Biochemist: The target is a bacterial DUF1810 family protein: MPDNDVTRFTIAQEGVLEEVEAELEAGKKRSHWMWFIFPQLVQLGHSPTARYFGVADLAEARRYLADPILGDRLRRHVRLVLRHQGRTAREILGTPDDAKLRSCLTLFKAAASGPEDARLFQDGLDRFYGGEPDPRTTRLLEG

The starting nanobody, numbered sequentially along its chain, is: DVQLVESGGGLVQPGGSLRLSCAASESISSIGLVAWYRQGPGEQRELVAVITRRGTAAYADSVKGRFTISRDNAKNMVYLLMSNLRPEDTAVYYCNRATDGPWGQGTQVTVSS

Predicted complex (target, then binder):
Amino acid sequence: MPDNDVTRFTIAQEGVLEEVEAELEAGKKRSHWMWFIFPQLVQLGHSPTARYFGVADLAEARRYLADPILGDRLRRHVRLVLRHQGRTAREILGTPDDAKLRSCLTLFKAAASGPEDARLFQDGLDRFYGGEPDPRTTRLLEG
Amino acid sequence: DVQLVESGGGLVQPGGSLRLSCAASESISSIGLVAWYRQGPGEQRELVAVITRRGTAAYADSVKGRFTISRDNAKNMVYLLMSNLRPEDTAVYYCNRATDGPWGQGTQVTVSS
């Protein structure tokens, strides 16, 4: 049975949201929050925290984005990253978290129900990744 | 870096209870998340519970309804109360700031009749 309760993200974010948003506004990640702020497919996770906060499939990503709290936060956090013109994803997030953002943007573009969300996530891919989606995420979504 | 030290493990019978402690070297009132993990014999380490600075908790499905994470900011402690223990709960238990390490020595819980 899939574990499809997105509440785990809402709870974890509540504990660190002020710190996360301050770091994103400053353009430099300084603490550990990537897995539950910019989620990615669970199959890409290597650590126990990544496995707990990994998104099970496209259906869960759609529920995440449709959730009024989580969806709003994700859009806001992507917009905050996009404000840092002239910085790379690596400069903002470090390695390997820069690759995790690509995976997150690819997943949530596929999960987007309308053109506004799809454009926002594509803007992130365009700015930081030459418009190229994460091939691992694309492959997993195709089956 | 704040240091977190696990204690309180031991041998218990199936159905028993045990409370683990996670002691912080500094005040925990500013720590946004504390997590408990475990690693059973031959298994990968897994996250089992998290607690926020406001006391809101989330759990892995494998322990929901049996484990309770709590915090006491005055004592700089996070606790994991484990109830209705099963042999599959046998593991070394670890706590940290939801960072997937660095890992301390952990505390051994053995559930055996």
């Amino acid at each position: 049975m899939p574990d499809n309760d997105v509440t785990r993200f809402t709870i974890a974010q509540e504990g660190v949201l002020e710190e996360v948003e301050a770091e994103l506004e400053a353009g430099k990640k300084r603490s550990h929050w990537m897995w539950f702020i910019f989620p990615q497919l669970v199959q890409l996770g290597h650590s126990p925290t990544a496995r707990y906060f990994g998104v099970a499939d496209l259906a869960e990503a759609r529920r995440y984005l449709a959730d009024p709290i989580l969806g709003d936060r994700l859009r806001r956090h992507v917009r905050l990253v996009l404000r840092h013109q002239g910085r790379t994803a690596r400069e903002i997030l470090g390695t390997p978290d820069d690759a995790k953002l690509r995976s997150c943007l690819t997943l949530f573009k596929a999960a987007a129900s309308g053109p506004e969300d799809a454009r926002l996530f594509q803007d992130g891919l365009d700015r930081f990744y030459g418009g190229e989606p994460d091939p691992r995420t694309t492959r997993l979504l195709e089956g | 870096d704040v240091q977190l030290v696990e204690s309180g493990g031991g041998l218990v019978q199936p159905g028993g209870s045990l409370r683990l402690s996670c002691a912080a070297s500094e005040s925990i009132s500013s720590i946004g998340l504390v997590a408990w993990y475990r690693q059973g014999p031959g298994e990968q380490r897994e996250l089992v519970a998290v607690i926020t600075r406001r006391g809101t908790a989330a759990y892995a499905d494998s322990v929901k309804g049996r484990f309770t994470i709590s915090r006491d900011n005055a004592k700089n402690m996070v606790y994991l109360l484990m109830s209705n223990l099963r042999p599959e709960d046998t593991a070394v238990y670890y706590c940290n700031r939801a960072t997937d390490g660095p890992w301390g020595q952990g505390t051994q819980v053995t559930v055996s009749s």

Every structure and outcome here is a prediction rather than a measurement.

Is D100S in the binder's CDR3 better, worse or a tie?

Structural biologist: Worse, by prediction. D100 lies against target S47, P48 and T49, hydrogen-bonding to S47 and to both the side chain and backbone of T49. Serine holds no steady contact, probably because one short hydroxyl cannot replace a carboxylate that accepts several hydrogen bonds. The starting design remains the current lead.

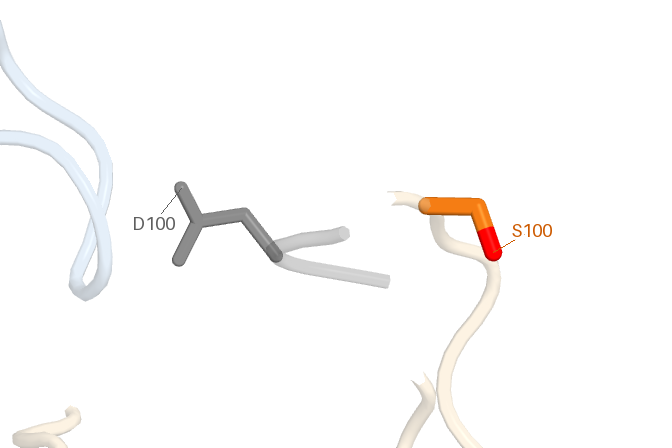
D100S is shown with the old binder laid onto the new pose, the old side chain gray and the new orange; target residues, blue elsewhere, are too distant to appear. Throughout, dashed lines are the polar contacts of just the one model drawn; the text follows the consensus of the predictions, so the two can differ.

Biochemist: Which binds more tightly, the current lead or a design with T52E and R54L in CDR2?

Structural biologist: Neither; their predictions look equivalent, so the lead stays. Binder position 52 keeps target I11 and trades G15 for E14. Leucine gives up R54's salt bridge to target E14, so that bridge may be dispensable, or the other mutation may compensate.

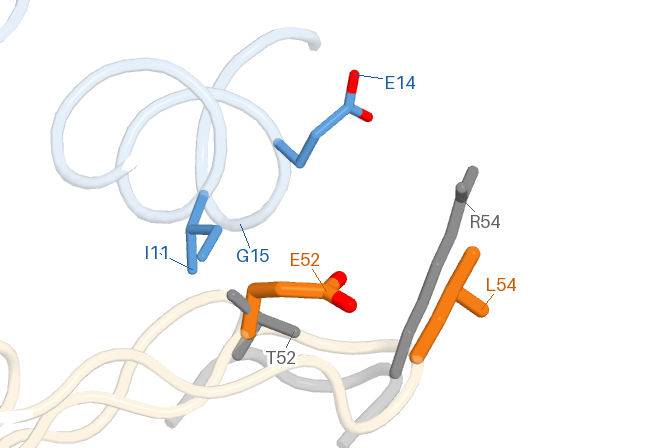
T52E and R54L are shown with target I11, E14 and G15.

Biochemist: Are T56V and Y59E, both in CDR2, likely to gain or lose affinity?

Structural biologist: The pair is predicted to lose a great deal. Valine preserves threonine's contact with target I11, but E59 only grazes target Y52, losing the backbone hydrogen bond Y59 makes. That casts suspicion on Y59E without isolating it.

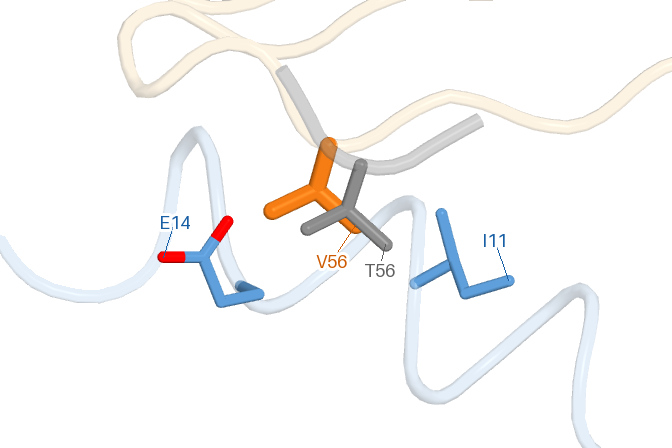
T56V is shown with target I11 and E14.

Biochemist: I only have budget for improved binding. Does L33Y in CDR1, with Y59N, qualify?

Structural biologist: It doesn't; predicted binding falls sharply. In the lead, L33 sits on a hydrophobic patch of target A12, V16 and F36. The mutant cannot be placed reliably, so its contacts cannot tell us which mutation hurts.

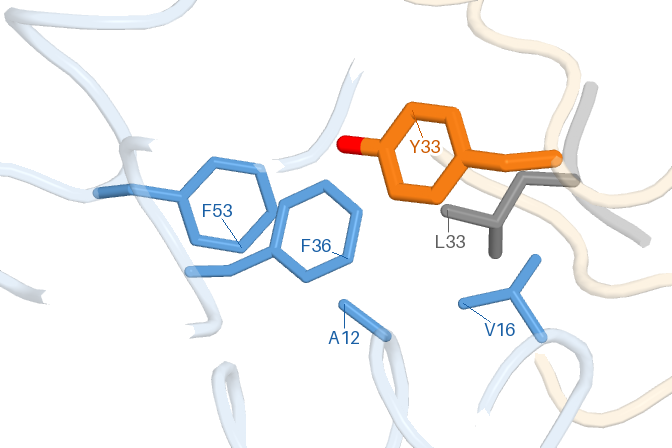
L33Y is shown with target A12, V16, F36 and F53.

Biochemist: How would you tag L33F alone?

Structural biologist: Far worse, as computed. Phenylalanine keeps target F36 but loses A12 and V16, and binder Y59 loses its hydrogen bond to target Y52. Hydrophobicity alone seems insufficient; a rigid ring may fit this patch less well than leucine.

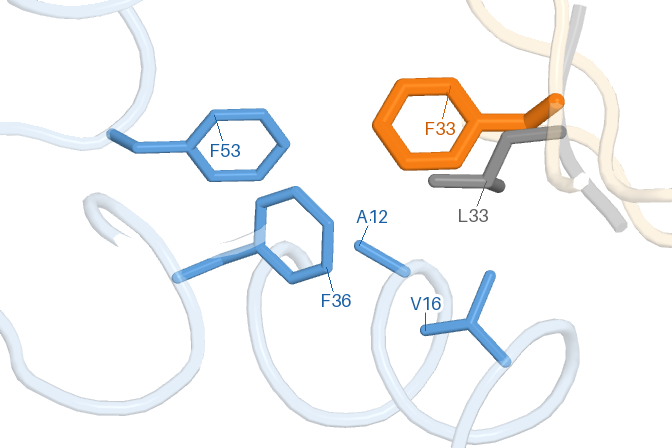
L33F is shown beside target A12, V16, F36 and F53.

Biochemist: Compare L33I plus T56G with the current lead. Which binds more tightly?

Structural biologist: The lead, by a wide predicted margin. The mutant has no dependable pose. Isoleucine branches closer to the backbone than leucine, and glycine removes a side chain that touches target I11; either could be responsible.

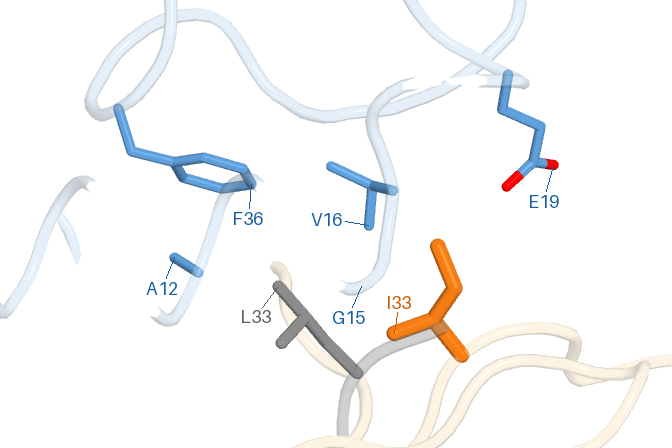
L33I is shown with target A12, G15, V16, E19 and F36.

Biochemist: Would R53H in CDR2 gain or lose affinity?

Structural biologist: It is expected to lose heavily. Arginine hydrogen-bonds to the backbone of target G15. Histidine rests against G15 and V16 without that bond, perhaps for lack of reach, and binder T52 also loses touch with G15.

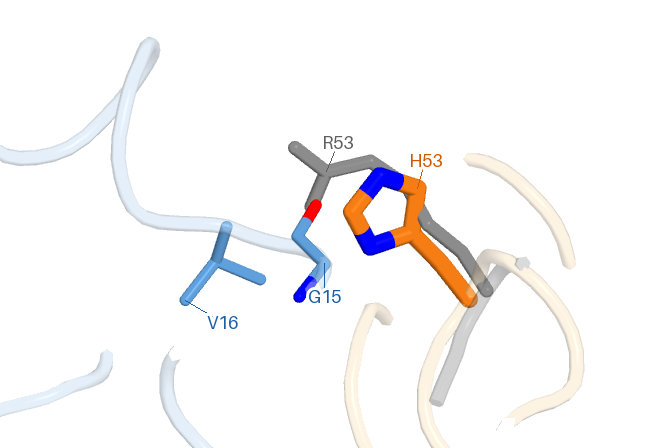
R53H is shown with target G15 and V16, the old binder laid onto the new pose.

Biochemist: Does L33R with V34M, both in CDR1, earn a place in my budget?

Structural biologist: No; modelled binding drops steeply, and no reliable pose emerges. Binder V34 has no steady target contact to lose. Arginine would bring charge to leucine's hydrophobic patch, a plausible cost, though methionine could also disturb the nanobody itself.

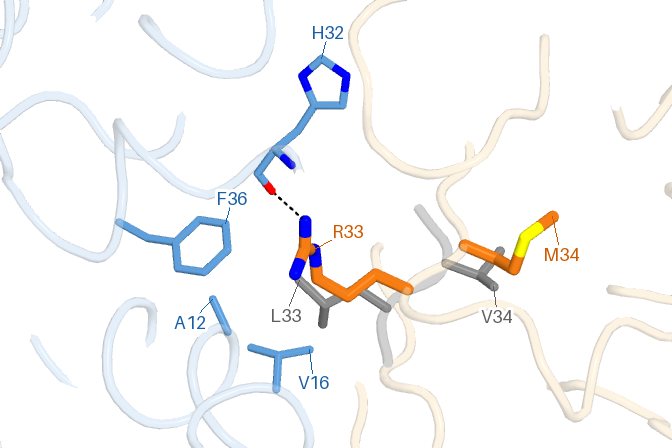
L33R and V34M are shown with target A12, V16, H32 and F36.

Biochemist: R53E: better, worse or tie?

Structural biologist: Far worse in the prediction, with a pose too uncertain to read. Glutamate cannot donate arginine's hydrogen bond to the target G15 backbone, and nearby acidic target residues may repel it. Loss of that bond would also fit the histidine result.

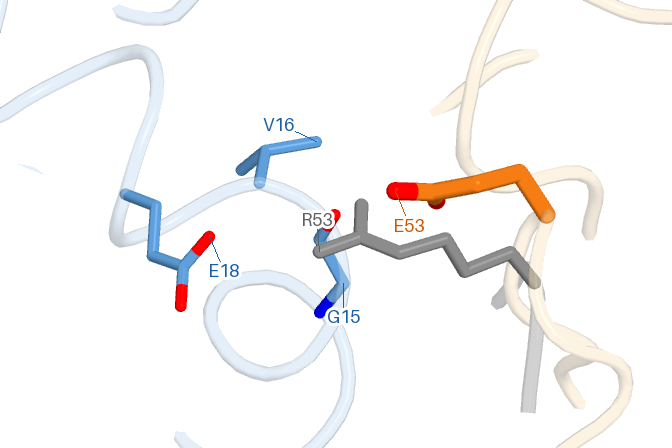
R53E is shown with target G15, V16 and E18.

Biochemist: Which binds more tightly, A98L in CDR3 or the current lead?

Structural biologist: A98L is predicted to, and it becomes the current lead. Alanine only brushes target T49, whereas leucine also reaches lightly to H32, F36 and F53. Binder D100 loses its contact with target P48. Leucine may fill space beside the aromatic rings, although such faint contacts make that explanation tentative.

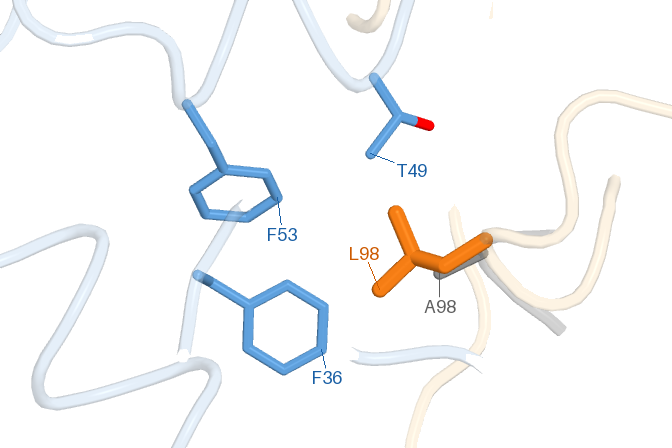
A98L is shown with target F36, T49 and F53.

Biochemist: On that background, does G32K in CDR1 gain or lose affinity?

Structural biologist: Likely neither; predicted affinity holds, and the lead is unchanged. Glycine skims target G15 and V16, while lysine lies against V16 and forms a salt bridge with E19. Losses elsewhere may offset this: binder L33 leaves target A12 and F36, and binder Y37 loses its hydrogen bond to target T49.

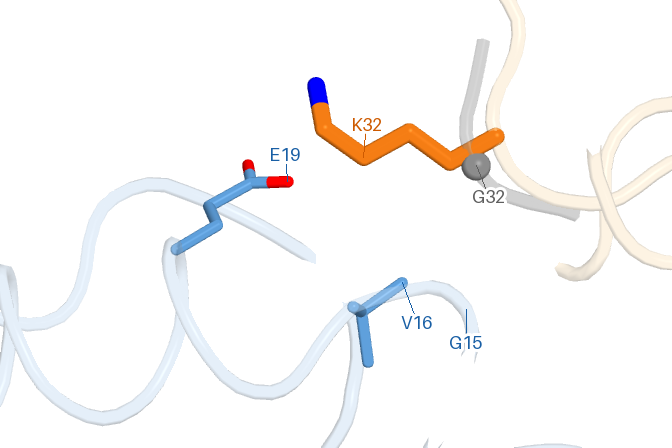
G32K is shown with target G15, V16 and E19.

Biochemist: Does R54D with Y59W qualify for my budget?

Structural biologist: It doesn't; computed binding is flat. Aspartate loses R54's salt bridge to target E14, again suggesting that bridge is dispensable. Tryptophan keeps the backbone hydrogen bond to target Y52, so another aromatic residue seems tolerable at binder position 59.

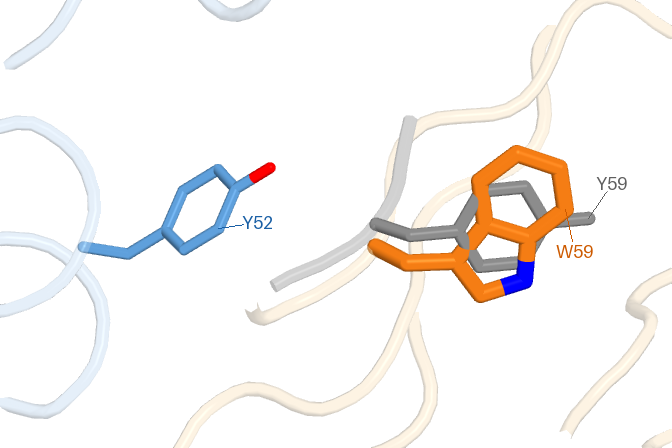
Y59W is shown with target Y52.

Biochemist: What tag does T56Y get?

Structural biologist: Worse, as modelled. In the current lead, T56 touches target I11 and hydrogen-bonds to E14. Tyrosine leans on E14 but loses both original interactions, suggesting its ring is too large for threonine's place.

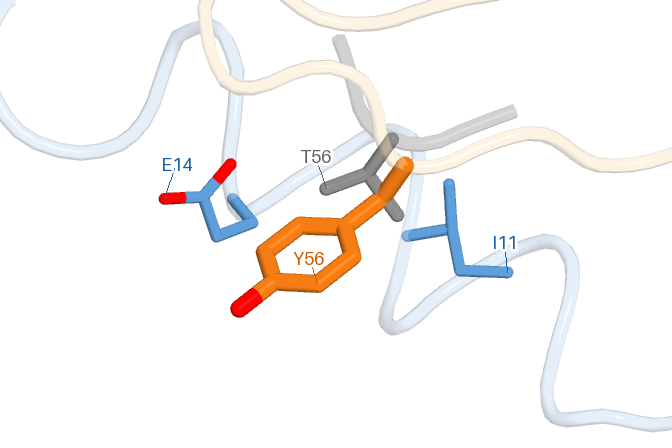
T56Y is shown with target I11 and E14.

Biochemist: Between A57V in CDR2 and the current lead, which binds more tightly?

Structural biologist: The predictions strongly favor the lead. Both alanine and valine scarcely reach target I11, and the mutant even gains contacts elsewhere, so the contacts don't explain this loss.

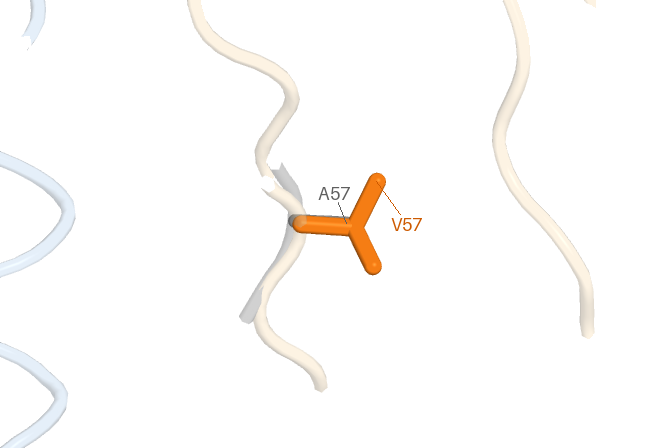
A57V is shown with no target residue close enough to draw.

Biochemist: Is L33N likely to gain or lose affinity?

Structural biologist: It is expected to lose. Asparagine hydrogen-bonds to the backbone of target A12 but surrenders leucine's packing against A12, G15, V16 and F36. Binder Y59 also loses its bond to target Y52. The polar contact apparently cannot replace a well-fitted hydrophobic side chain.

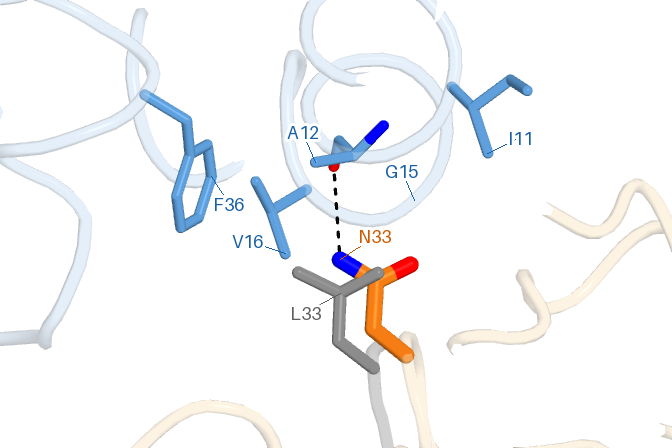
L33N is shown with target I11, A12, G15, V16 and F36.

Biochemist: Does G32K, paired with A58S in CDR2, merit the budget?

Structural biologist: It qualifies; predicted binding rises, making this the current lead. K32 again meets target V16 and bridges to E19, while binder R53 loses its own bridge to E19. Serine keeps alanine's contact with target I11, reaches R8 and hydrogen-bonds to Y52, which binder V50 now touches too. Since G32K alone ties, A58S appears to make the difference, perhaps through its added hydroxyl, though it may need the lysine alongside.

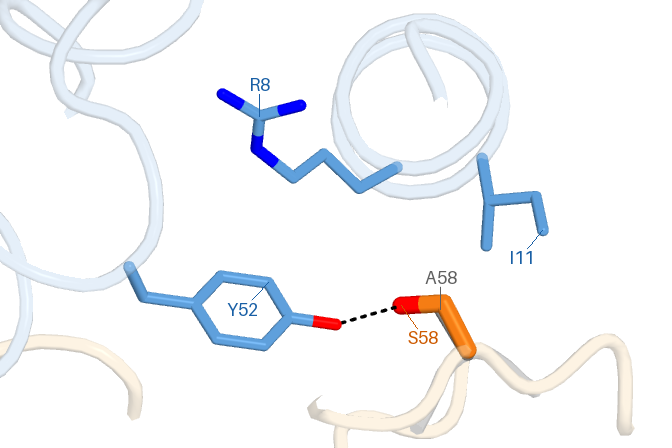
A58S is shown with target R8, I11 and Y52.

Biochemist: Which design is best overall?

Structural biologist: The one carrying G32K, A58S and A98L. It has a confidently modelled interface and is predicted to bind far better than the start: DVQLVESGGGLVQPGGSLRLSCAASESISSIKLVAWYRQGPGEQRELVAVITRRGTASYADSVKGRFTISRDNAKNMVYLLMSNLRPEDTAVYYCNRLTDGPWGQGTQVTVSS

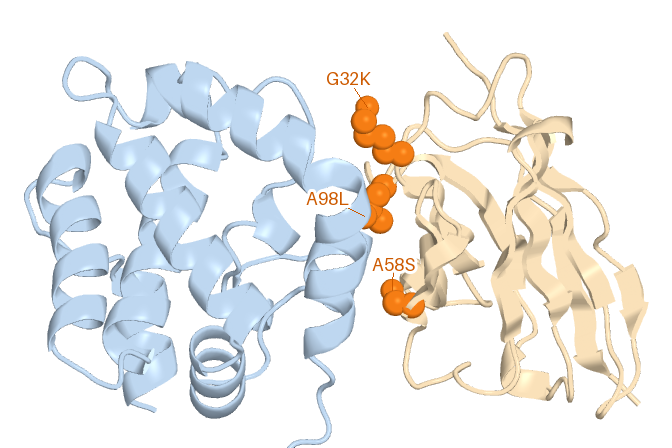
The whole final complex is shown with the target pale blue, the binder pale orange and the mutated side chains as orange spheres.

Biochemist: What does this target want from a binder?

Structural biologist: The predictions favor fitted hydrophobic side chains and well-placed hydrogen bonds. On the binder, that means leucine at 33 against target V16, leucine at 98 against target F36 and F53, and aspartate at 100 bonding to target S47 and T49. Binder framework residues Y37, R45 and L47 add packing around target P48 and Y52.

In CDR2, they favor threonine at 56 and serine at 58 beside target I11, with S58 and the backbone of an aromatic residue at 59 bonding to target Y52. Binder R53 and A57 are worth keeping, although neither has a steady contact in the final model. Salt bridges seem less decisive: binder R54 appears replaceable, and K32 brings no gain alone.

The predictions argue against aromatic or polar replacements at binder position 33, histidine or glutamate at 53, a bulky ring at 56, valine at 57 and serine at 100.